Mutations in a nanobody designed against a MafI family immunity protein

The starting design was a 126-residue nanobody that sat with all three binding loops against a largely helical, acidic face of its target, a MafI family immunity protein from Actinomycetes. All structures and outcomes described here were computed predictions, untested by experiment.

Target sequence: MDFRQAQADILALLDESPITSSDVRSDVRELVQVGEIGLAFDTICSWLFEDSLAISRSFYERLRVLANDLEEPAAVERLDELVVD

Starting design: QVQLVESGGGLVQPGGSLRLSCAASGFSLSSGRSGWTGWFRQAPGQGLEAVAAINGGNGRTYYADSVKGRFTISRDNSKNTLYLQMNSLRAEDTAVYYCAAIKYFFSLNYRRWDYWGQGTLVTVSS

Residues are numbered sequentially along each chain, not by an antibody scheme. In the binder's CDR1, Arg33 reached the backbone of target Ala75 and Glu77, Ser34 hydrogen-bonded to target Glu50, and Trp36 lay against target Leu39. Arg60 and Tyr62 of CDR2 also met that leucine, while Arg60 and framework Lys68 formed salt bridges with target Glu72 and Glu36, respectively. CDR3 laid residues 104 to 108 and Arg112 across the target helices running from Asp23 to Glu50.

The first mutant, with arginine in place of binder Tyr104, was predicted to have enhanced affinity. The tyrosine had rested against target Glu50. Arginine kept that contact, lay along target Trp47 and formed a salt bridge with target Asp51, suggesting that a long, positive side chain suited this acidic patch. The mutation was carried forward.

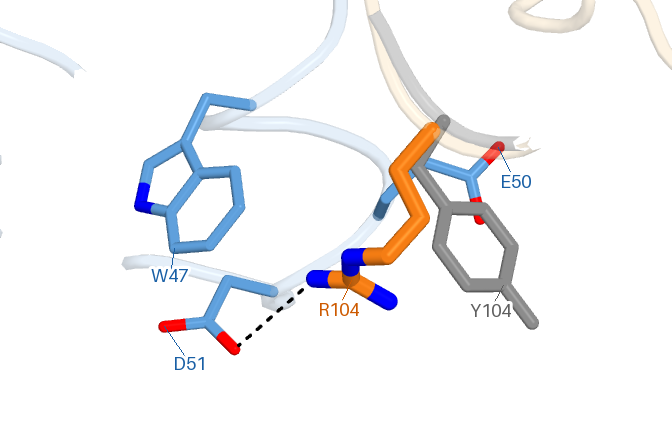
Arginine (orange) in place of binder Tyr104 (gray), with target Trp47, Glu50 and Asp51 in blue. Each close-up shows one of several predicted models, with close polar atoms joined by dashes; the discussion ignores those that don't recur across predictions.

For asparagine in place of binder Arg60, the computed verdict was neutral for binding, and the best design so far stayed as it was. Arginine had touched target Gly38 and Leu39 and paired with Glu72, whereas the shorter asparagine only grazed Glu72. The salt bridge therefore seemed dispensable, at least with a small polar replacement.

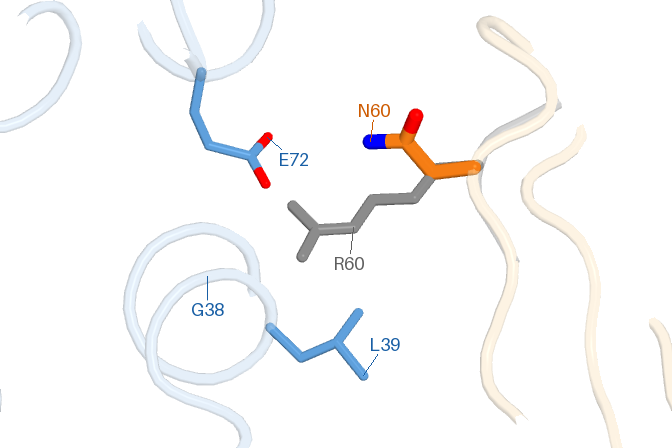
Asparagine in place of binder Arg60, with target Gly38, Leu39 and Glu72.

With phenylalanine in place of Arg33, tryptophan in place of Arg60 and asparagine in place of Arg112, the binder was predicted to bind far more weakly than the best design so far. The arginines had supplied hydrogen bonds to the target backbone and salt bridges to target Asp23, Asp27 and Glu72. The mutant could not be placed reliably, and this result alone could not apportion the loss among its mutations.

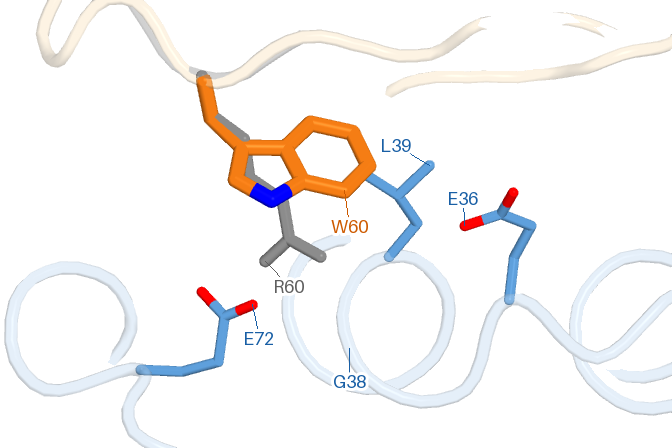
Tryptophan in place of binder Arg60, with the mutant laid onto the earlier design's pose beside target Glu36, Gly38, Leu39 and Glu72.

As for alanine in place of binder Phe105, the mutant was expected to bind much like the best design so far, and it was not kept. Alanine still touched target Thr43 and Trp47 but no longer reached Val24, while binder Leu108 picked up target Val34. The phenyl ring apparently added little, or the new contact made up for its removal.

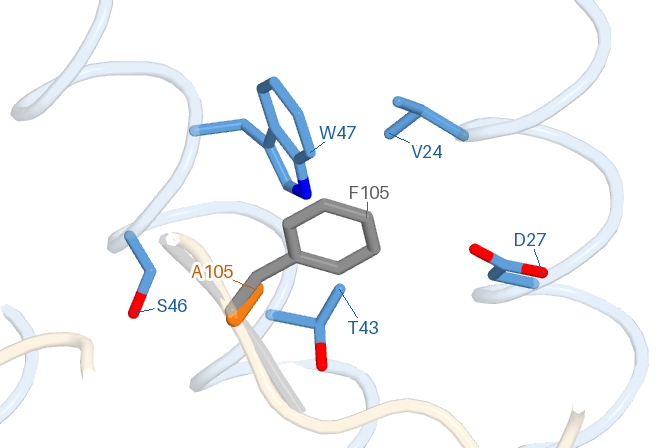
Alanine in place of binder Phe105, with target Val24, Asp27, Thr43, Ser46 and Trp47.

Valine in place of binder Arg33 greatly impaired predicted binding. Arginine had lain against target Phe49 and hydrogen-bonded to the backbone of Ala75 and Glu77. Valine, which is short and has no side-chain hydrogen-bond donor, made no lasting contact. Binder Ser34 and Arg104 also stopped packing against target Glu50, and binder Phe106 lost its backbone hydrogen bond to target Thr43, suggesting that Arg33 helped seat the wider interface.

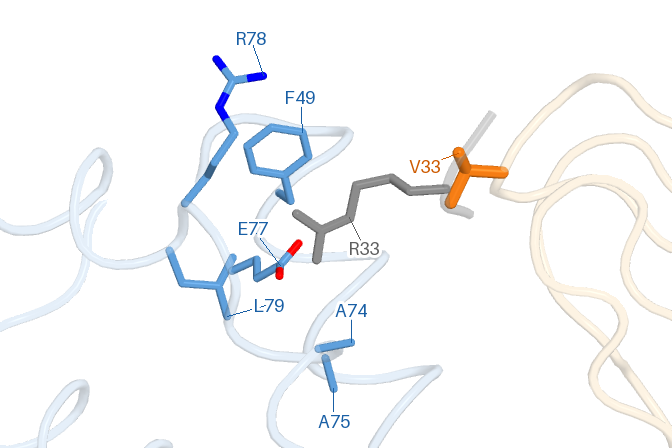
Valine in place of binder Arg33, with target residues including Phe49, Ala75 and Glu77.

Isoleucine in place of binder Arg60 was modelled as strongly affinity-reducing. It only brushed target Leu39, giving up Gly38 and the salt bridge to Glu72. In CDR3, Arg104 lost its packing against target Glu50, and Phe106 and Arg112 lost hydrogen bonds to target Thr43 and Asp23, respectively. Since asparagine had shed the same salt bridge without penalty, the likelier cause was a branched, nonpolar side chain at a site that preferred a polar one.

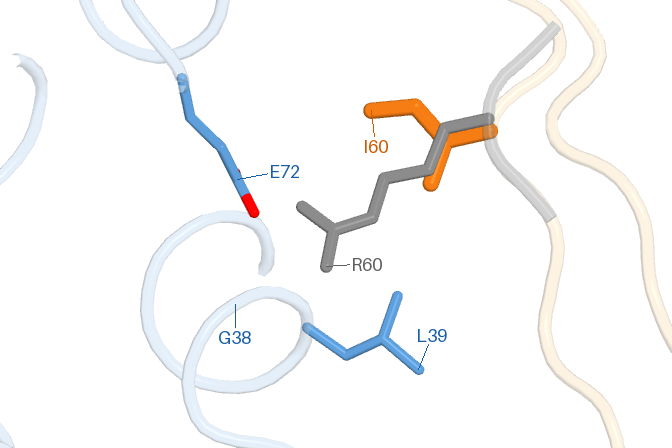
Isoleucine in place of binder Arg60, with target Gly38, Leu39 and Glu72.

For serine in place of binder Arg33, the predicted effect on binding was destabilizing. Serine kept none of arginine's contacts with target Phe49, Ala75 and Glu77. The packing of binder Arg104 against target Glu50 and the bond from binder Phe106 to target Thr43 disappeared again. A small polar residue cost less than valine, but presumably lacked the reach to stand in for arginine.

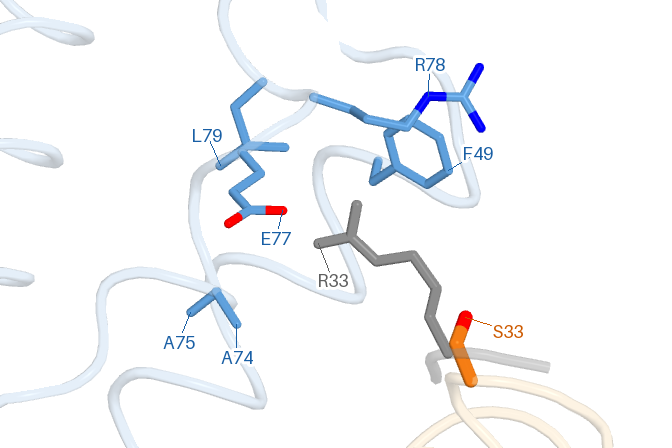
Serine in place of binder Arg33, with target residues including Phe49, Ala75 and Glu77.

With leucine in place of Arg33, the binder was expected to bind far more weakly. Leucine found no stable partner, and target Glu50 lost its hydrogen bond to binder Ser34 and its packing with binder Ser34 and Arg104. As with valine and serine, a new contact between binder Leu108 and target Val34 did not compensate. Nonpolar bulk seemed no substitute for arginine's hydrogen-bonding tip.

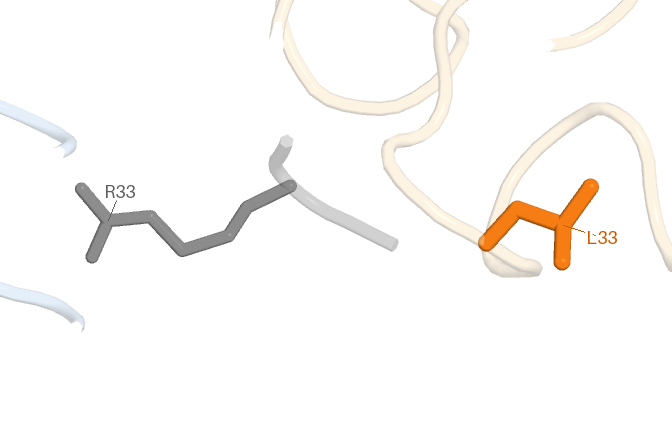
Leucine in place of binder Arg33, with the old binder laid onto the new pose and no target residue near enough to draw.

In the case of asparagine in place of binder Arg112, the mutant was predicted to hold the target more loosely. Arginine had formed salt bridges with target Asp23 and Asp27 and a hydrogen bond to the Asp23 backbone. Asparagine offered only a hydrogen bond to Asp27, probably a poor exchange for a positive charge shared between neighboring carboxylates.

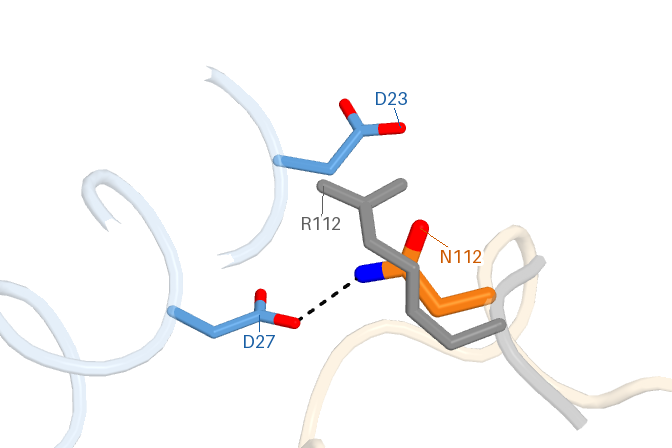
Asparagine in place of binder Arg112, with target Asp23 and Asp27.

Tyrosine in place of binder Ser107 severely impaired computed binding. Serine's small hydroxyl side chain had hydrogen-bonded to target Asp27. No dependable arrangement emerged for the mutant, so its contacts were unknown, though the aromatic ring may have been too large for a position so near the target helix.

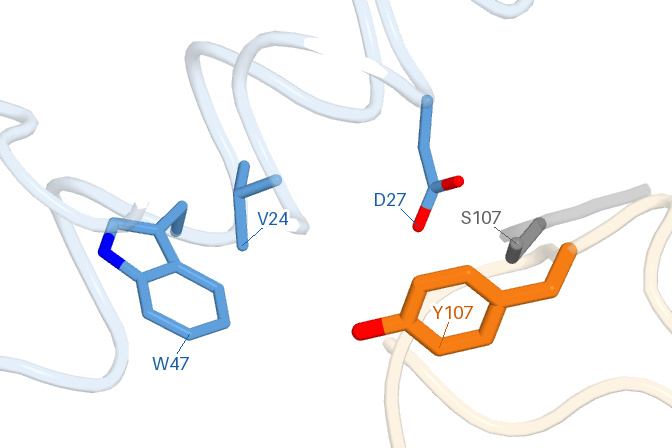
Tyrosine in place of binder Ser107, with target Val24, Asp27 and Trp47.

Tryptophan in place of binder Asn58, in CDR2, was predicted to reduce affinity. Asparagine had scarcely reached target Ala74, whereas tryptophan settled against it. The added contact did not explain the decline, and the best design so far still carried Arg104 as its only mutation.

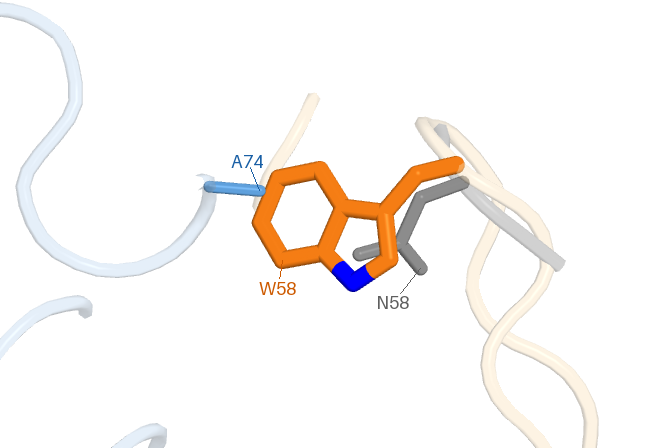
Tryptophan in place of binder Asn58, with target Ala74.

For lysine in place of binder Arg60, the computed verdict was stabilizing for binding. Lysine gave up target Gly38 but kept the Leu39 contact and the Glu72 salt bridge, and it also lay against Glu72. Because the charge was unchanged, the gain may have come from a better fit of the slimmer side chain. Lys60 joined Arg104 in the best design so far.

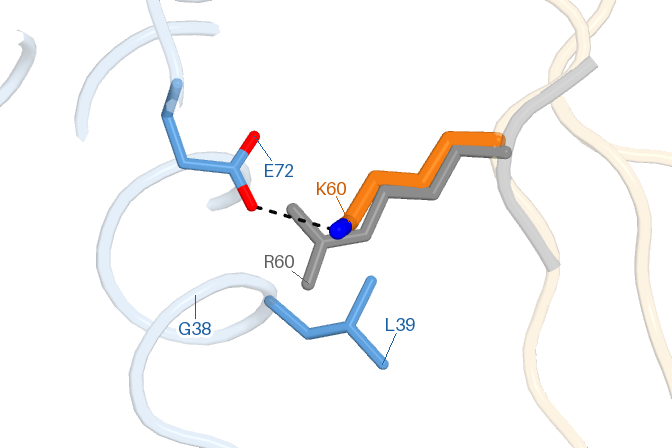
Lysine in place of binder Arg60, with target Gly38, Leu39 and Glu72.

With isoleucine in place of Ser107, the binder was modelled as binding far more weakly. Isoleucine still touched target Asp27 but could not supply serine's hydrogen bond. Over in CDR1, Arg33 lost its hold on target Phe49 and Glu77, and Ser34 no longer packed against target Glu50. The bulkier residue may have shifted how the whole binder sat.

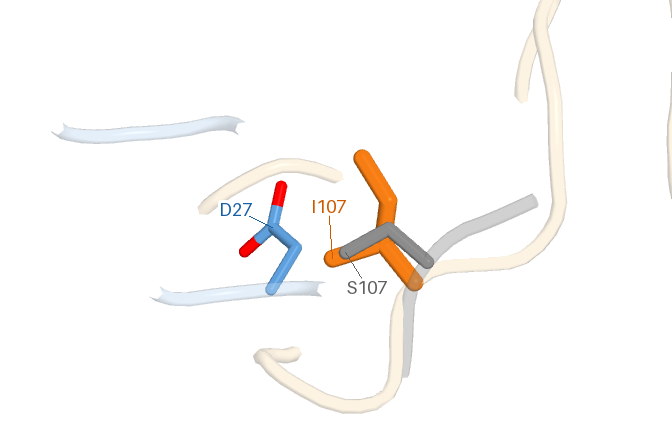
Isoleucine in place of binder Ser107, with target Asp27.

As for methionine in place of binder Phe106, histidine in place of Ser107 and arginine in place of Leu108, this mutant was predicted to bind much more loosely. The original stretch had covered target Glu30, Leu31 and Leu39 and hydrogen-bonded to Asp27 and Thr43. The mutant's position on the target was uncertain. Enlarging residue 107 fitted the earlier losses there, but its effect could not be separated from those of its neighbors.

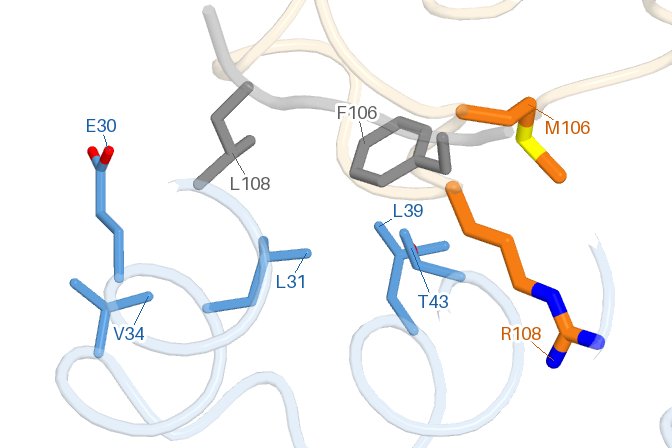
Methionine in place of binder Phe106 and arginine in place of Leu108, with target Glu30, Leu31, Val34, Leu39 and Thr43.

Aspartate in place of binder Ser107 sharply weakened predicted binding, and no trustworthy complex emerged. Where serine had hydrogen-bonded to target Asp27, aspartate would have set one negative charge against another. Repulsion was a plausible reason why even this modest increase in size cost so much.

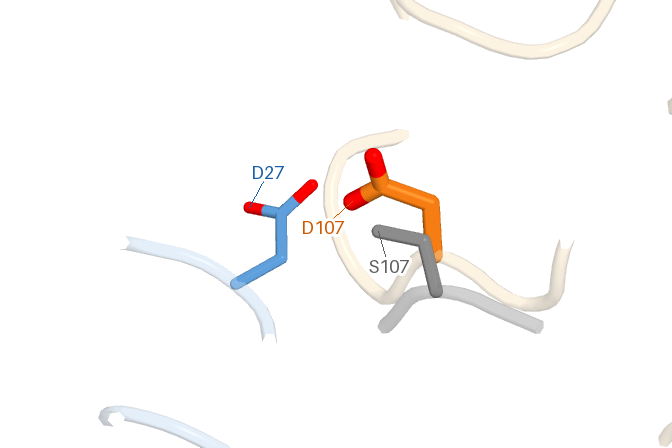
Aspartate in place of binder Ser107, with target Asp27.

Serine in place of binder Gly35, serine in place of Asn55 and tyrosine in place of Phe105 were together predicted to enhance affinity, and all were carried forward. Tyrosine kept the ring's contacts with target Val24, Asp27, Thr43 and Trp47 and added a hydrogen bond to Asp27. Binder positions 35 and 55, in CDR1 and CDR2, had no persistent target contact before or after. The new bond was a possible explanation, but the serines could also have helped by shaping their loops.

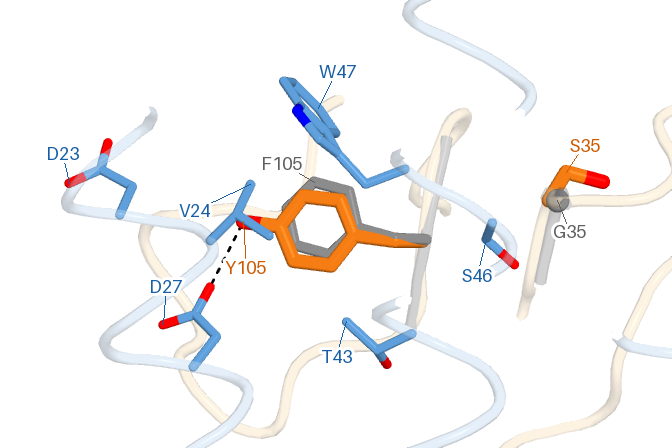
Tyrosine in place of binder Phe105 and serine in place of Gly35, with target residues including Val24, Asp27, Thr43 and Trp47.

For phenylalanine in place of binder Tyr62, the modelled effect on binding was neutral, and tyrosine was retained. Both rings rested against target Glu36 and Leu39, which suggested that the hydroxyl contributed little at this position.

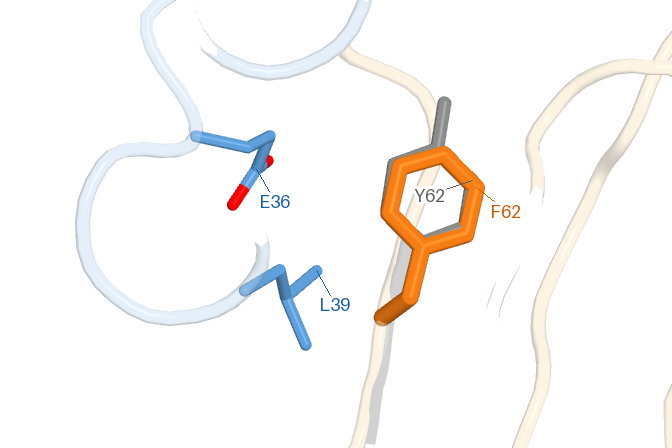
Phenylalanine in place of binder Tyr62, with target Glu36 and Leu39.

With leucine in place of Arg33, phenylalanine in place of Tyr105 and leucine in place of Phe106, the binder was expected to bind far more weakly. Residue 33 again lost its contacts. The ring at 105 kept target Trp47 but left Val24, Asp27 and Thr43 for Ser46 and Glu50, and residue 106 retained only target Leu31. New salt bridges from binder Lys60 to target Asp42 and from binder Arg104 to target Glu50 did not offset this. Leu33 alone had caused a large loss earlier, so the cost of the other mutations remained unclear.

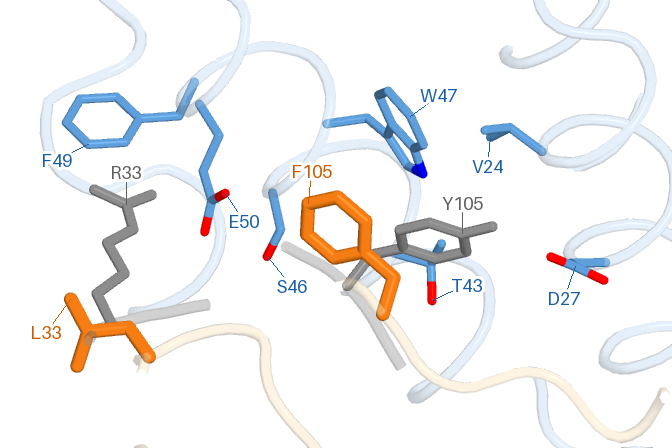
Phenylalanine in place of binder Tyr105 and leucine in place of Arg33, with target residues including Asp27, Thr43, Trp47, Phe49 and Glu50.

The best design overall carried Ser35, Ser55, Lys60, Arg104 and Tyr105. It was predicted to bind far better than the starting design, with a confidently modelled interface.

Final design: QVQLVESGGGLVQPGGSLRLSCAASGFSLSSGRSSWTGWFRQAPGQGLEAVAAISGGNGKTYYADSVKGRFTISRDNSKNTLYLQMNSLRAEDTAVYYCAAIKRYFSLNYRRWDYWGQGTLVTVSS

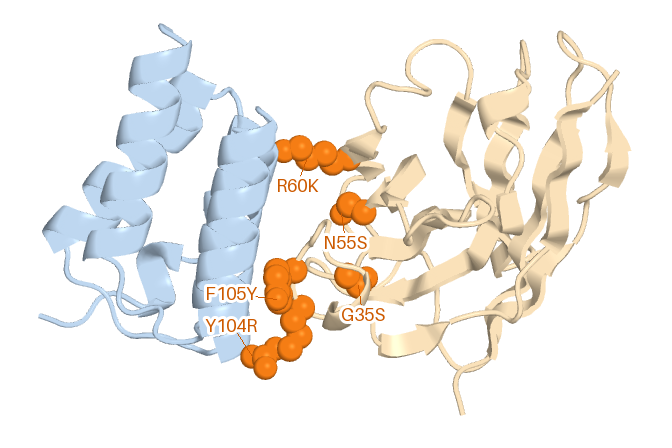
The whole final complex, with the target in pale blue, the binder in pale orange and the side chains that differ from the start as orange spheres.

Against this target, the predictions favored long, positive side chains around a core of aromatic and nonpolar contacts. They preferred arginine at binder position 33 to reach the target backbone beside Phe49, at 104 to pair with target Asp51, and at 112 to span target Asp23 and Asp27. At binder position 60, facing target Glu72, lysine did best and polar asparagine was tolerated. Position 107 called for a small, uncharged hydrogen-bond donor to target Asp27, a role that only serine filled among the residues tried.

The favored design also kept Trp36, Tyr62, Phe106 and Leu108 over target Leu31, Val34 and Leu39. Of these binder positions only 62 was varied alone, and it accepted either tyrosine or phenylalanine. Position 105 tolerated alanine, and tyrosine there was favored in combination with Ser35 and Ser55. The predictions argued against short or nonpolar residues at binder position 33, bulk or negative charge at 107, isoleucine at 60, tryptophan at 58, and exchanging the arginine at 112 for a shorter, neutral side chain.